User: What is the starting design, and how does it sit on its target?

Model: It is a 72-residue minibinder against the 16S rRNA (guanine(966)-N(2))-methyltransferase RsmD from Spirochaetales.

Target sequence: MRITGGRYLNRTVLFPKSGPGGSIRPSMDRMRQSIFNILGDLSGCSFLDLFAGSGIIGLEAASRGAEPVVLVEKDRHKRETVLKNLSWVETDIKLYSVPAESFVARCTDRFNIIFLDPPFRYGYKDDLVRRILDRKLLKEEGLLLIHHPKQEDWPESFPGCPRRDTRRYGQSVVEIYAFSAT

Starting binder: RKIKVYTEKALEKMLKYLRENISEEELQKGIEEARKAIEDAFGPAEERDVKMMAAVDLMKKLPPNYEDIIFQ

Predicted structure:
């Protein structure tokens, strides 16, 4: 896959060989391009990618000016691929090789944008979001983006964090929640 | 430019540095605080993951820039 815009436009992002079941398609490139066009210029924004995989979402954010960018990915089998993808980046990017739930429970940093792409059978979805909001990992006016398959239902709001938008890209859906302190 | 990657290797360096610079009591207290924070929310956690988050927090309290120590 390739970065779809910003300073790293057209840089190749490698994927682990365990690969999605042959579903890497132009629609995924369109989804990333569409979402990051909605987000716009990310200069001055900190960005968290909680289920980073190859790192492509965090790299799209970095390409559009986000810094720092934090990637969380527990899977050791993905590590070599992620490190290759980070080797050419000039942005301040960190990788934490821990479970998302451990990071969220303990992290002391706060972010303007938090992106969640959990596995569709991830067991802590509600608990994870609740902890993110309760521990104020999302800055004032920050955005929580959740990628999920169209068969999943996600709520219209979390406490203090109503859904502002839903974007559909074939089988994929991205929810956008906006944090409001009041 | 060095990529900041918190893996087992980074954990080993952090624990070695912490044992040289803080008491064992302070280290164990930090580990127990991290375990409680993670396990109260998400159930039992692996010791490696608890120690990683504890070590990061403890290293942040040590001047100078702690990441230079880990990732030089």

All structures and binding effects here are predictions, and they may be mistaken. The binder's strand pairs with a target strand through backbone hydrogen bonds to Leu95 and Ser97. Its second and third helices lie against the target helix bearing Ser102 and Arg106, and the loop between them sets Phe42 beside the target's Tyr124 and Leu128. Several salt bridges flank these contacts.

User: What does Ala37→Ser do in the binder's second helix?

Model: Computed binding goes down sharply. Ala37 rests against the target's Arg106, and with serine the binder has no reliable placement. Serine is more polar and less favorable in a helix, but the contacts do not explain so large a loss.

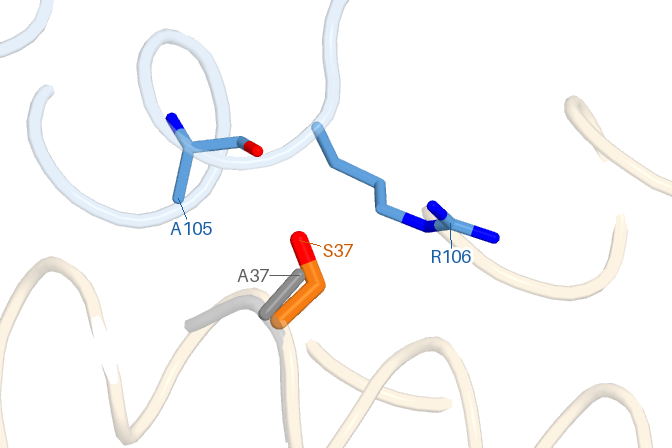
Ala37→Ser overlaid on the earlier pose near target Ala105 and Arg106, with the old side chain gray, the new one orange and target residues blue. In every panel, a dashed line is a polar contact in that particular model; the text follows the consensus of the predictions, so the two can differ.

User: How about Val5→Ile/Lys60→His?

Model: The pair takes computed binding far down. Val5, on the binder's strand, nestles against the target's Leu83 and Leu95, while Lys60, in the third helix, hydrogen-bonds to target Thr108 and forms a salt bridge with Asp109. The variant has no dependable pose. Isoleucine may crowd the leucines, and histidine is shorter than lysine and mostly uncharged, so either swap could be responsible.

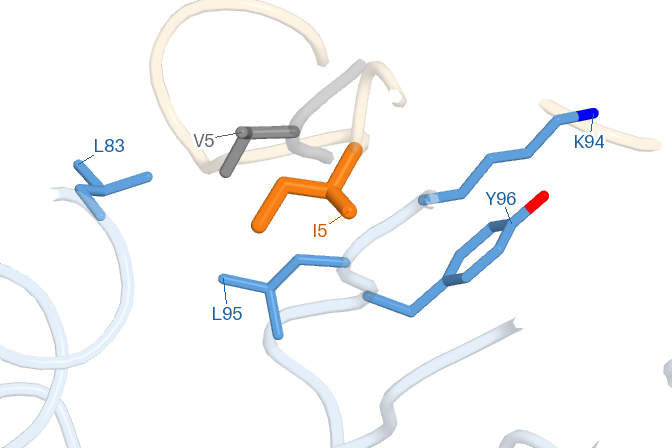
Val5→Ile overlaid on the earlier pose, with target Leu83, Lys94, Leu95 and Tyr96.

User: What happens with Ile38→Tyr, in the second helix?

Model: There is a large drop in computed binding. Ile38 fits against the target's Ser102 and Ala105. With tyrosine the binder adopts another pose, where the new residue touches target Tyr169 and hydrogen-bonds to the backbone of Arg168 and Gly170. The ring may be too bulky for the original spot.

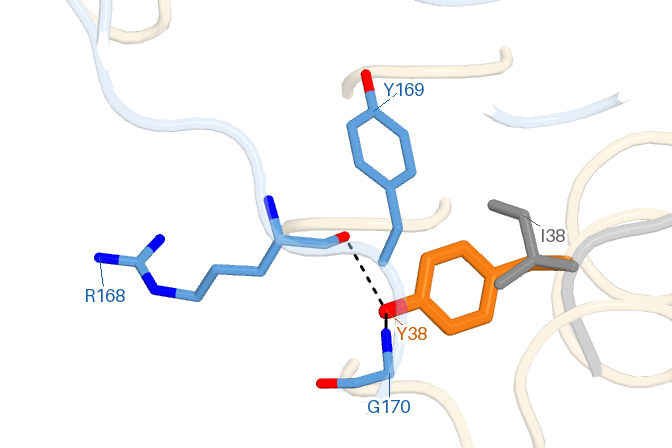
Ile38→Tyr with the old binder overlaid on the new pose, beside target Arg168, Tyr169 and Gly170.

User: And Asp49→Ser/Met53→Gln, both in the third helix?

Model: Computed binding goes down a long way. Asp49 leans on the target's Pro99, and Met53 lies among its Val98, Ser102, Phe103 and Arg106. After the swaps, the binder's position is uncertain. A polar amide probably suits that largely oily patch less well than methionine, though the trial cannot separate the two changes.

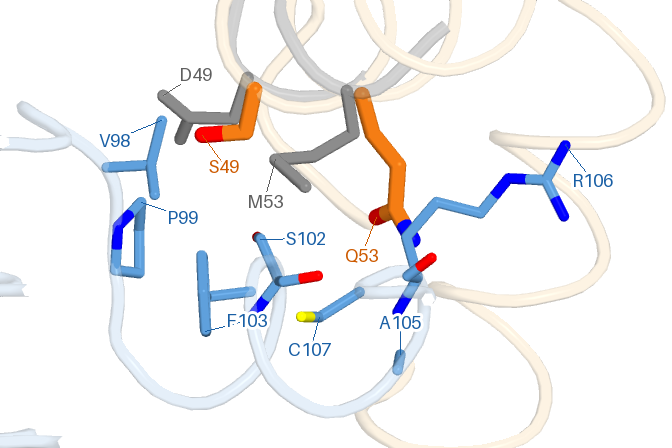
Asp49→Ser/Met53→Gln overlaid on the earlier pose, with target Val98, Pro99, Ser102, Phe103 and Arg106.

User: What does Ile3→Leu give?

Model: It sends computed binding steeply down. Ile3, just ahead of the binder's strand, touches the target's Leu86, and the leucine variant finds no clear pose. The two side chains match in size but branch differently, so shape may matter here, as may isoleucine's preference for an extended backbone.

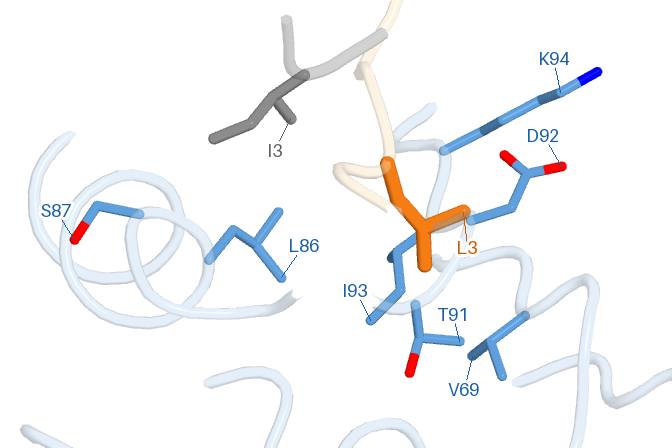
Ile3→Leu overlaid on the earlier pose, with target Leu86, Ile93 and Lys94.

User: How does Asp49→Gln/Glu67→Asp fare?

Model: Computed binding falls heavily. The parent has Asp49 against the target's Pro99 and Glu67, in the fourth helix, in a salt bridge with target Lys94. The variant cannot be placed with confidence. Aspartate keeps the charge at position 67 but shortens its reach, while glutamine removes the charge at 49. Either could matter.

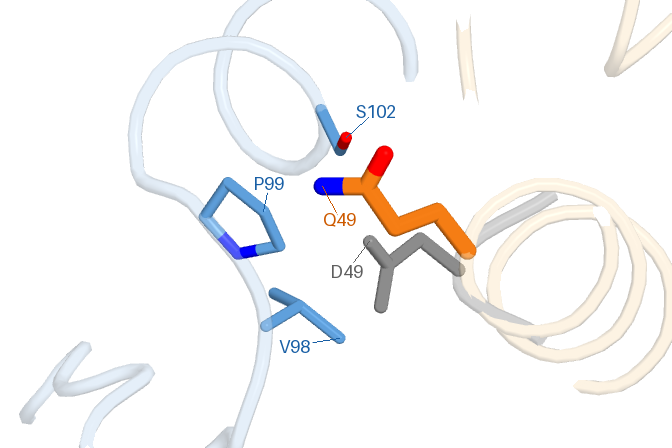
Asp49→Gln overlaid on the earlier pose, with target Val98, Pro99 and Ser102.

User: What about Asp57→Glu, in the third helix?

Model: Down goes computed binding, by a wide margin. Asp57 forms a salt bridge with the target's Arg106, and glutamate leaves the binder without a settled pose. Since the charge is unchanged, the extra carbon may put it in the wrong place for an arginine already surrounded by the binder's Ala34, Ala37 and Met53.

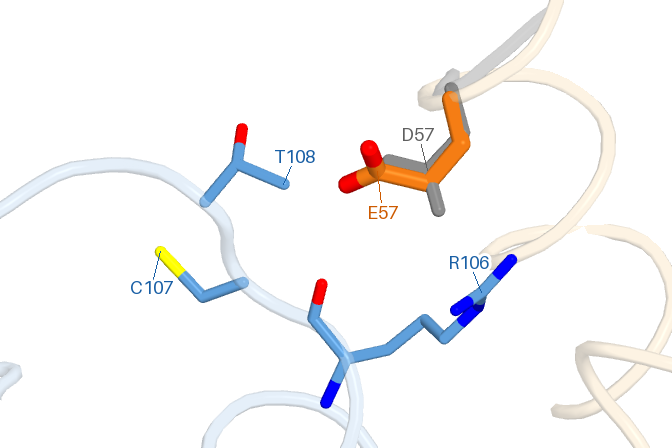
Asp57→Glu overlaid on the earlier pose, with target Arg106, Cys107 and Thr108.

User: What is the effect of Met53→Phe?

Model: This swap brings computed binding far down. Methionine's flexible chain fits between the target's Val98, Ser102, Phe103 and Arg106, whereas the phenylalanine variant has no trustworthy pose. A rigid ring may adapt less well to that surface, even though it is hydrophobic too.

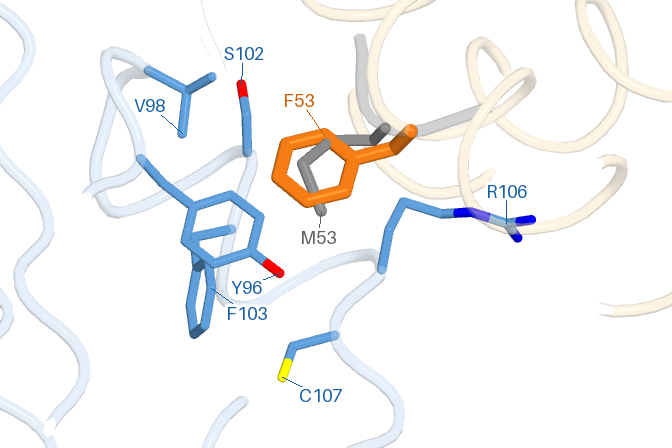
Met53→Phe with target Tyr96, Val98, Ser102, Phe103 and Arg106.

User: And Val5→Tyr, on the strand?

Model: Computed binding drops steeply. Valine's contacts with the target's Leu83 and Leu95 give way to an unresolved pose. As with the earlier isoleucine, a larger side chain may lack room beside the paired strands.

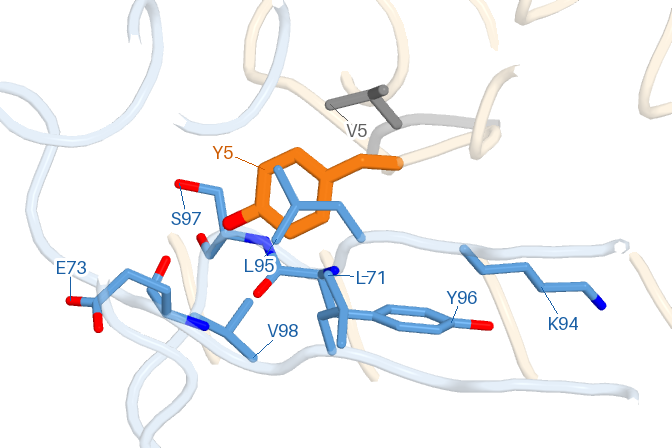
Val5→Tyr overlaid on the earlier pose, with target Lys94, Leu95, Tyr96 and Ser97.

User: What comes of Ala37→Ser/Ala41→Gly?

Model: Computed binding goes up, and this becomes the best design so far. Ser37 keeps alanine's contact with the target's Arg106, adds a hydrogen bond to it, and gains a backbone hydrogen bond with target Arg131. In the following loop, Ala41 only grazes Arg131, while Gly41 lightly brushes Tyr124 and Asp127 as well. The binder's Asp40 also gains a backbone hydrogen bond with Arg131, and its Phe42 loses contact with target Ala105.

Serine alone lowers computed binding, so glycine changes the result, perhaps by letting the loop settle closer to Arg131. Glycine is not tried alone, so serine's share is unknown. Both swaps are carried forward.

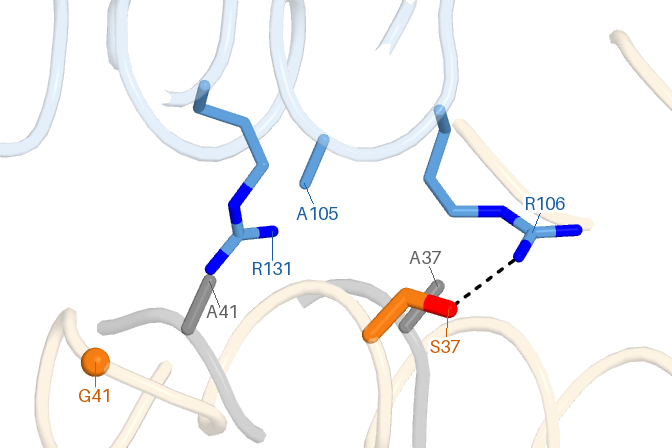
Ala37→Ser/Ala41→Gly with target Ala105, Arg106 and Arg131.

User: On that design, what does Lys4→Glu/Thr7→Ile do?

Model: It pulls computed binding a long way down. Lys4 lies along the target's Lys94 and makes backbone hydrogen bonds with Ile93 and Leu95, while Thr7, just past the strand, touches target Arg79. The variant's placement is unreliable. Glutamate might seem a natural partner for Lys94 and could offer the same backbone bonds, so these contacts give no clear cause.

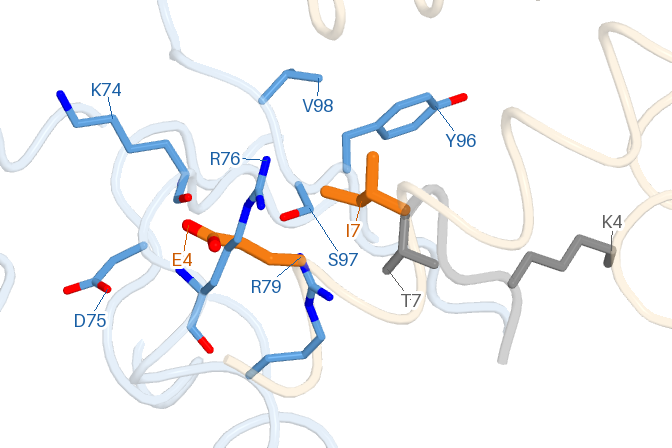
Lys4→Glu/Thr7→Ile overlaid on the earlier pose, with target Arg76, Arg79, Tyr96 and Ser97.

User: How about Phe42→Lys/Asp57→Phe?

Model: Computed binding is much lower. Phe42 sits among the target's Glu101, Tyr124, Asp127, Leu128 and Arg131, with a backbone hydrogen bond to Tyr124, and Asp57 pairs with target Arg106. No convincing pose remains. Lysine lacks the ring's broad nonpolar face, and phenylalanine cannot form a salt bridge, so both swaps plausibly cost something.

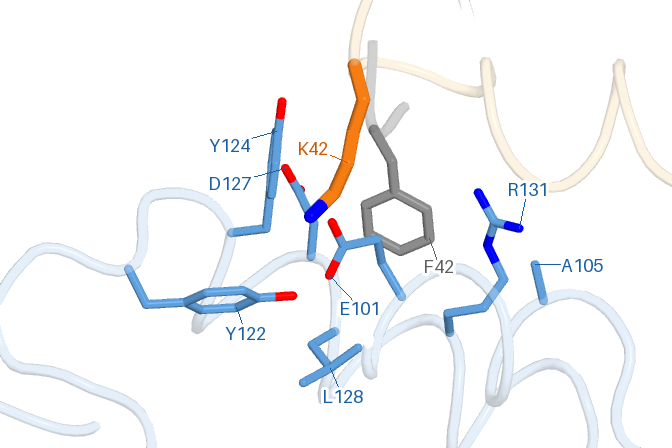
Phe42→Lys overlaid on the earlier pose, with target Glu101, Tyr124, Asp127, Leu128 and Arg131.

User: What happens with Val5→Tyr/Glu67→Asp?

Model: Together they drive computed binding far down. The parent's Val5 meets the target's Leu83 and Leu95, and its Glu67 pairs with Lys94, but the variant has no well-defined position. Tyrosine alone does similar harm in the starting design, so this says little about aspartate.

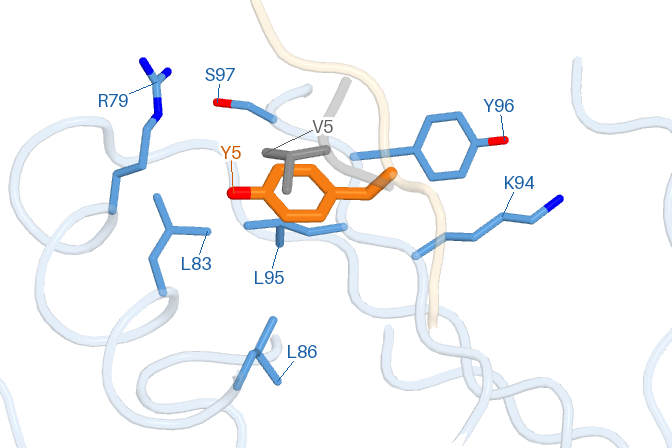
Val5→Tyr overlaid on the earlier pose, with target Leu83, Leu86, Lys94 and Leu95.

User: And Glu8→Asn/Met53→Phe?

Model: The result is a steep fall in computed binding. Glu8, in the first helix, forms salt bridges with the target's Arg76 and Arg79, while neutral Asn8 makes no lasting contact. Phe53 keeps methionine's partners and adds target Tyr96. Elsewhere, the binder's Ser37 stops resting against Arg106, and its Lys60 loses the salt bridge with Asp109. The ring can evidently be accommodated here, but it may disturb its neighbors, and the lost charge may add to the damage.

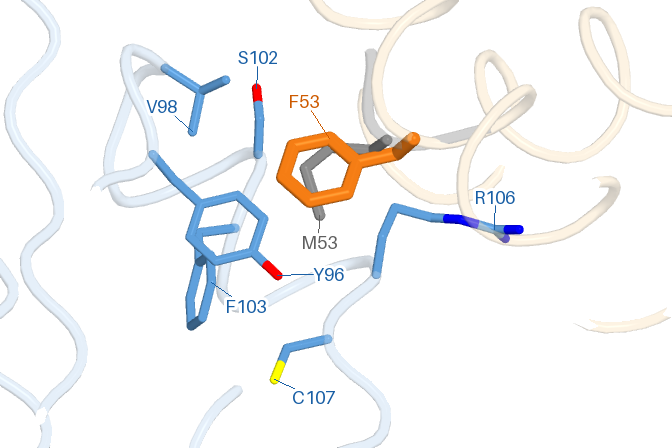
Met53→Phe with target Tyr96, Val98, Ser102, Phe103 and Arg106.

User: What does Pro63→Val do, in the loop after the third helix?

Model: It moves computed binding up, giving a new best design so far, and the valine is kept. Neither residue is in consistent contact with the target, so the contacts do not explain the gain. Removing proline's backbone constraint might let the neighboring helices sit more comfortably.

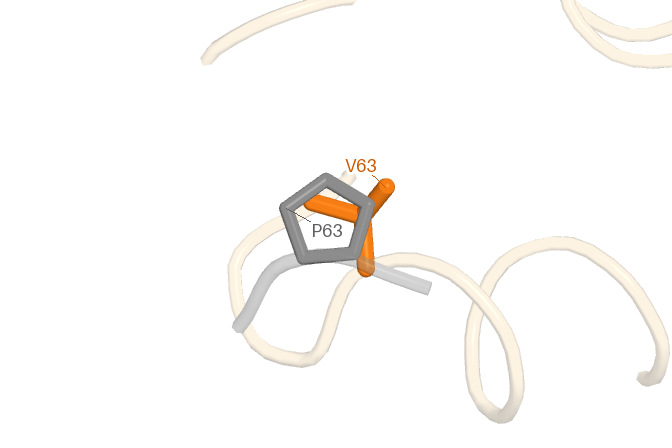
Pro63→Val, with no target residue near enough to be drawn.

User: What about Val56→Ala, in the third helix?

Model: Computed binding stays about level, and the swap is not kept. In this design Val56 only skims the target's Tyr96, and alanine loses even that touch, which suggests the contact contributes little.

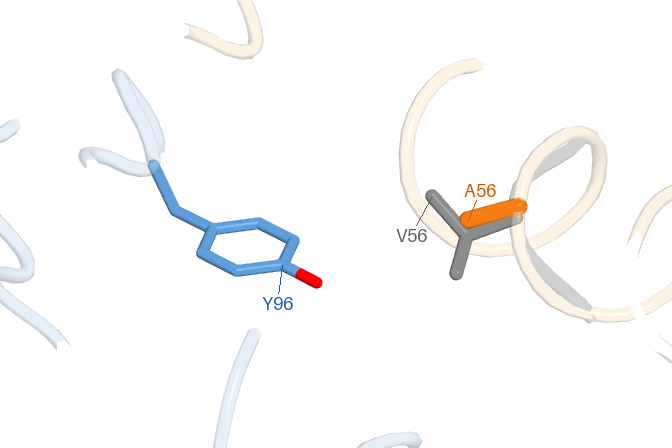
Val56→Ala with target Tyr96.

User: Which design comes out best overall?

Model: The one carrying Ala37→Ser/Ala41→Gly/Pro63→Val. Its computed binding is far above that of the starting design, and its interface is predicted with confidence.

Final binder: RKIKVYTEKALEKMLKYLRENISEEELQKGIEEARKSIEDGFGPAEERDVKMMAAVDLMKKLVPNYEDIIFQ

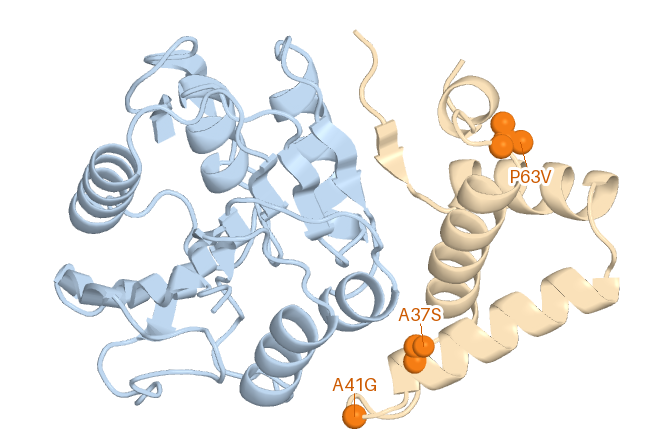
The final complex, with the target pale blue, the binder pale orange and the side chains that differ from the start as orange spheres.

User: So what does this target want from a binder?

Model: The predictions favor a strand paired with the target's Ile93 to Ser97, with the binder's Ile3 and Val5 offering compact, branched side chains to Leu86, Leu83 and Leu95. On the helices, they favor isoleucine at binder position 38, flexible methionine at 53, and a short acid at 57 facing target Arg106. Serine at 37 is favored in company with glycine at 41, where the binder's backbone bonds to target Arg131, and valine is preferred to proline at 63.

The best design also keeps an aromatic Phe42 beside target Tyr124 and Leu128, and salt bridges from binder Glu8, Lys60 and Glu67 to target Arg79, Asp109 and Lys94. These positions change only in paired swaps, so their individual worth is less certain.

The predictions argue against aromatic rings at binder positions 5, 38 and 53, and against assuming that a similar residue will do: both Ile3→Leu and Asp57→Glu lower computed binding sharply.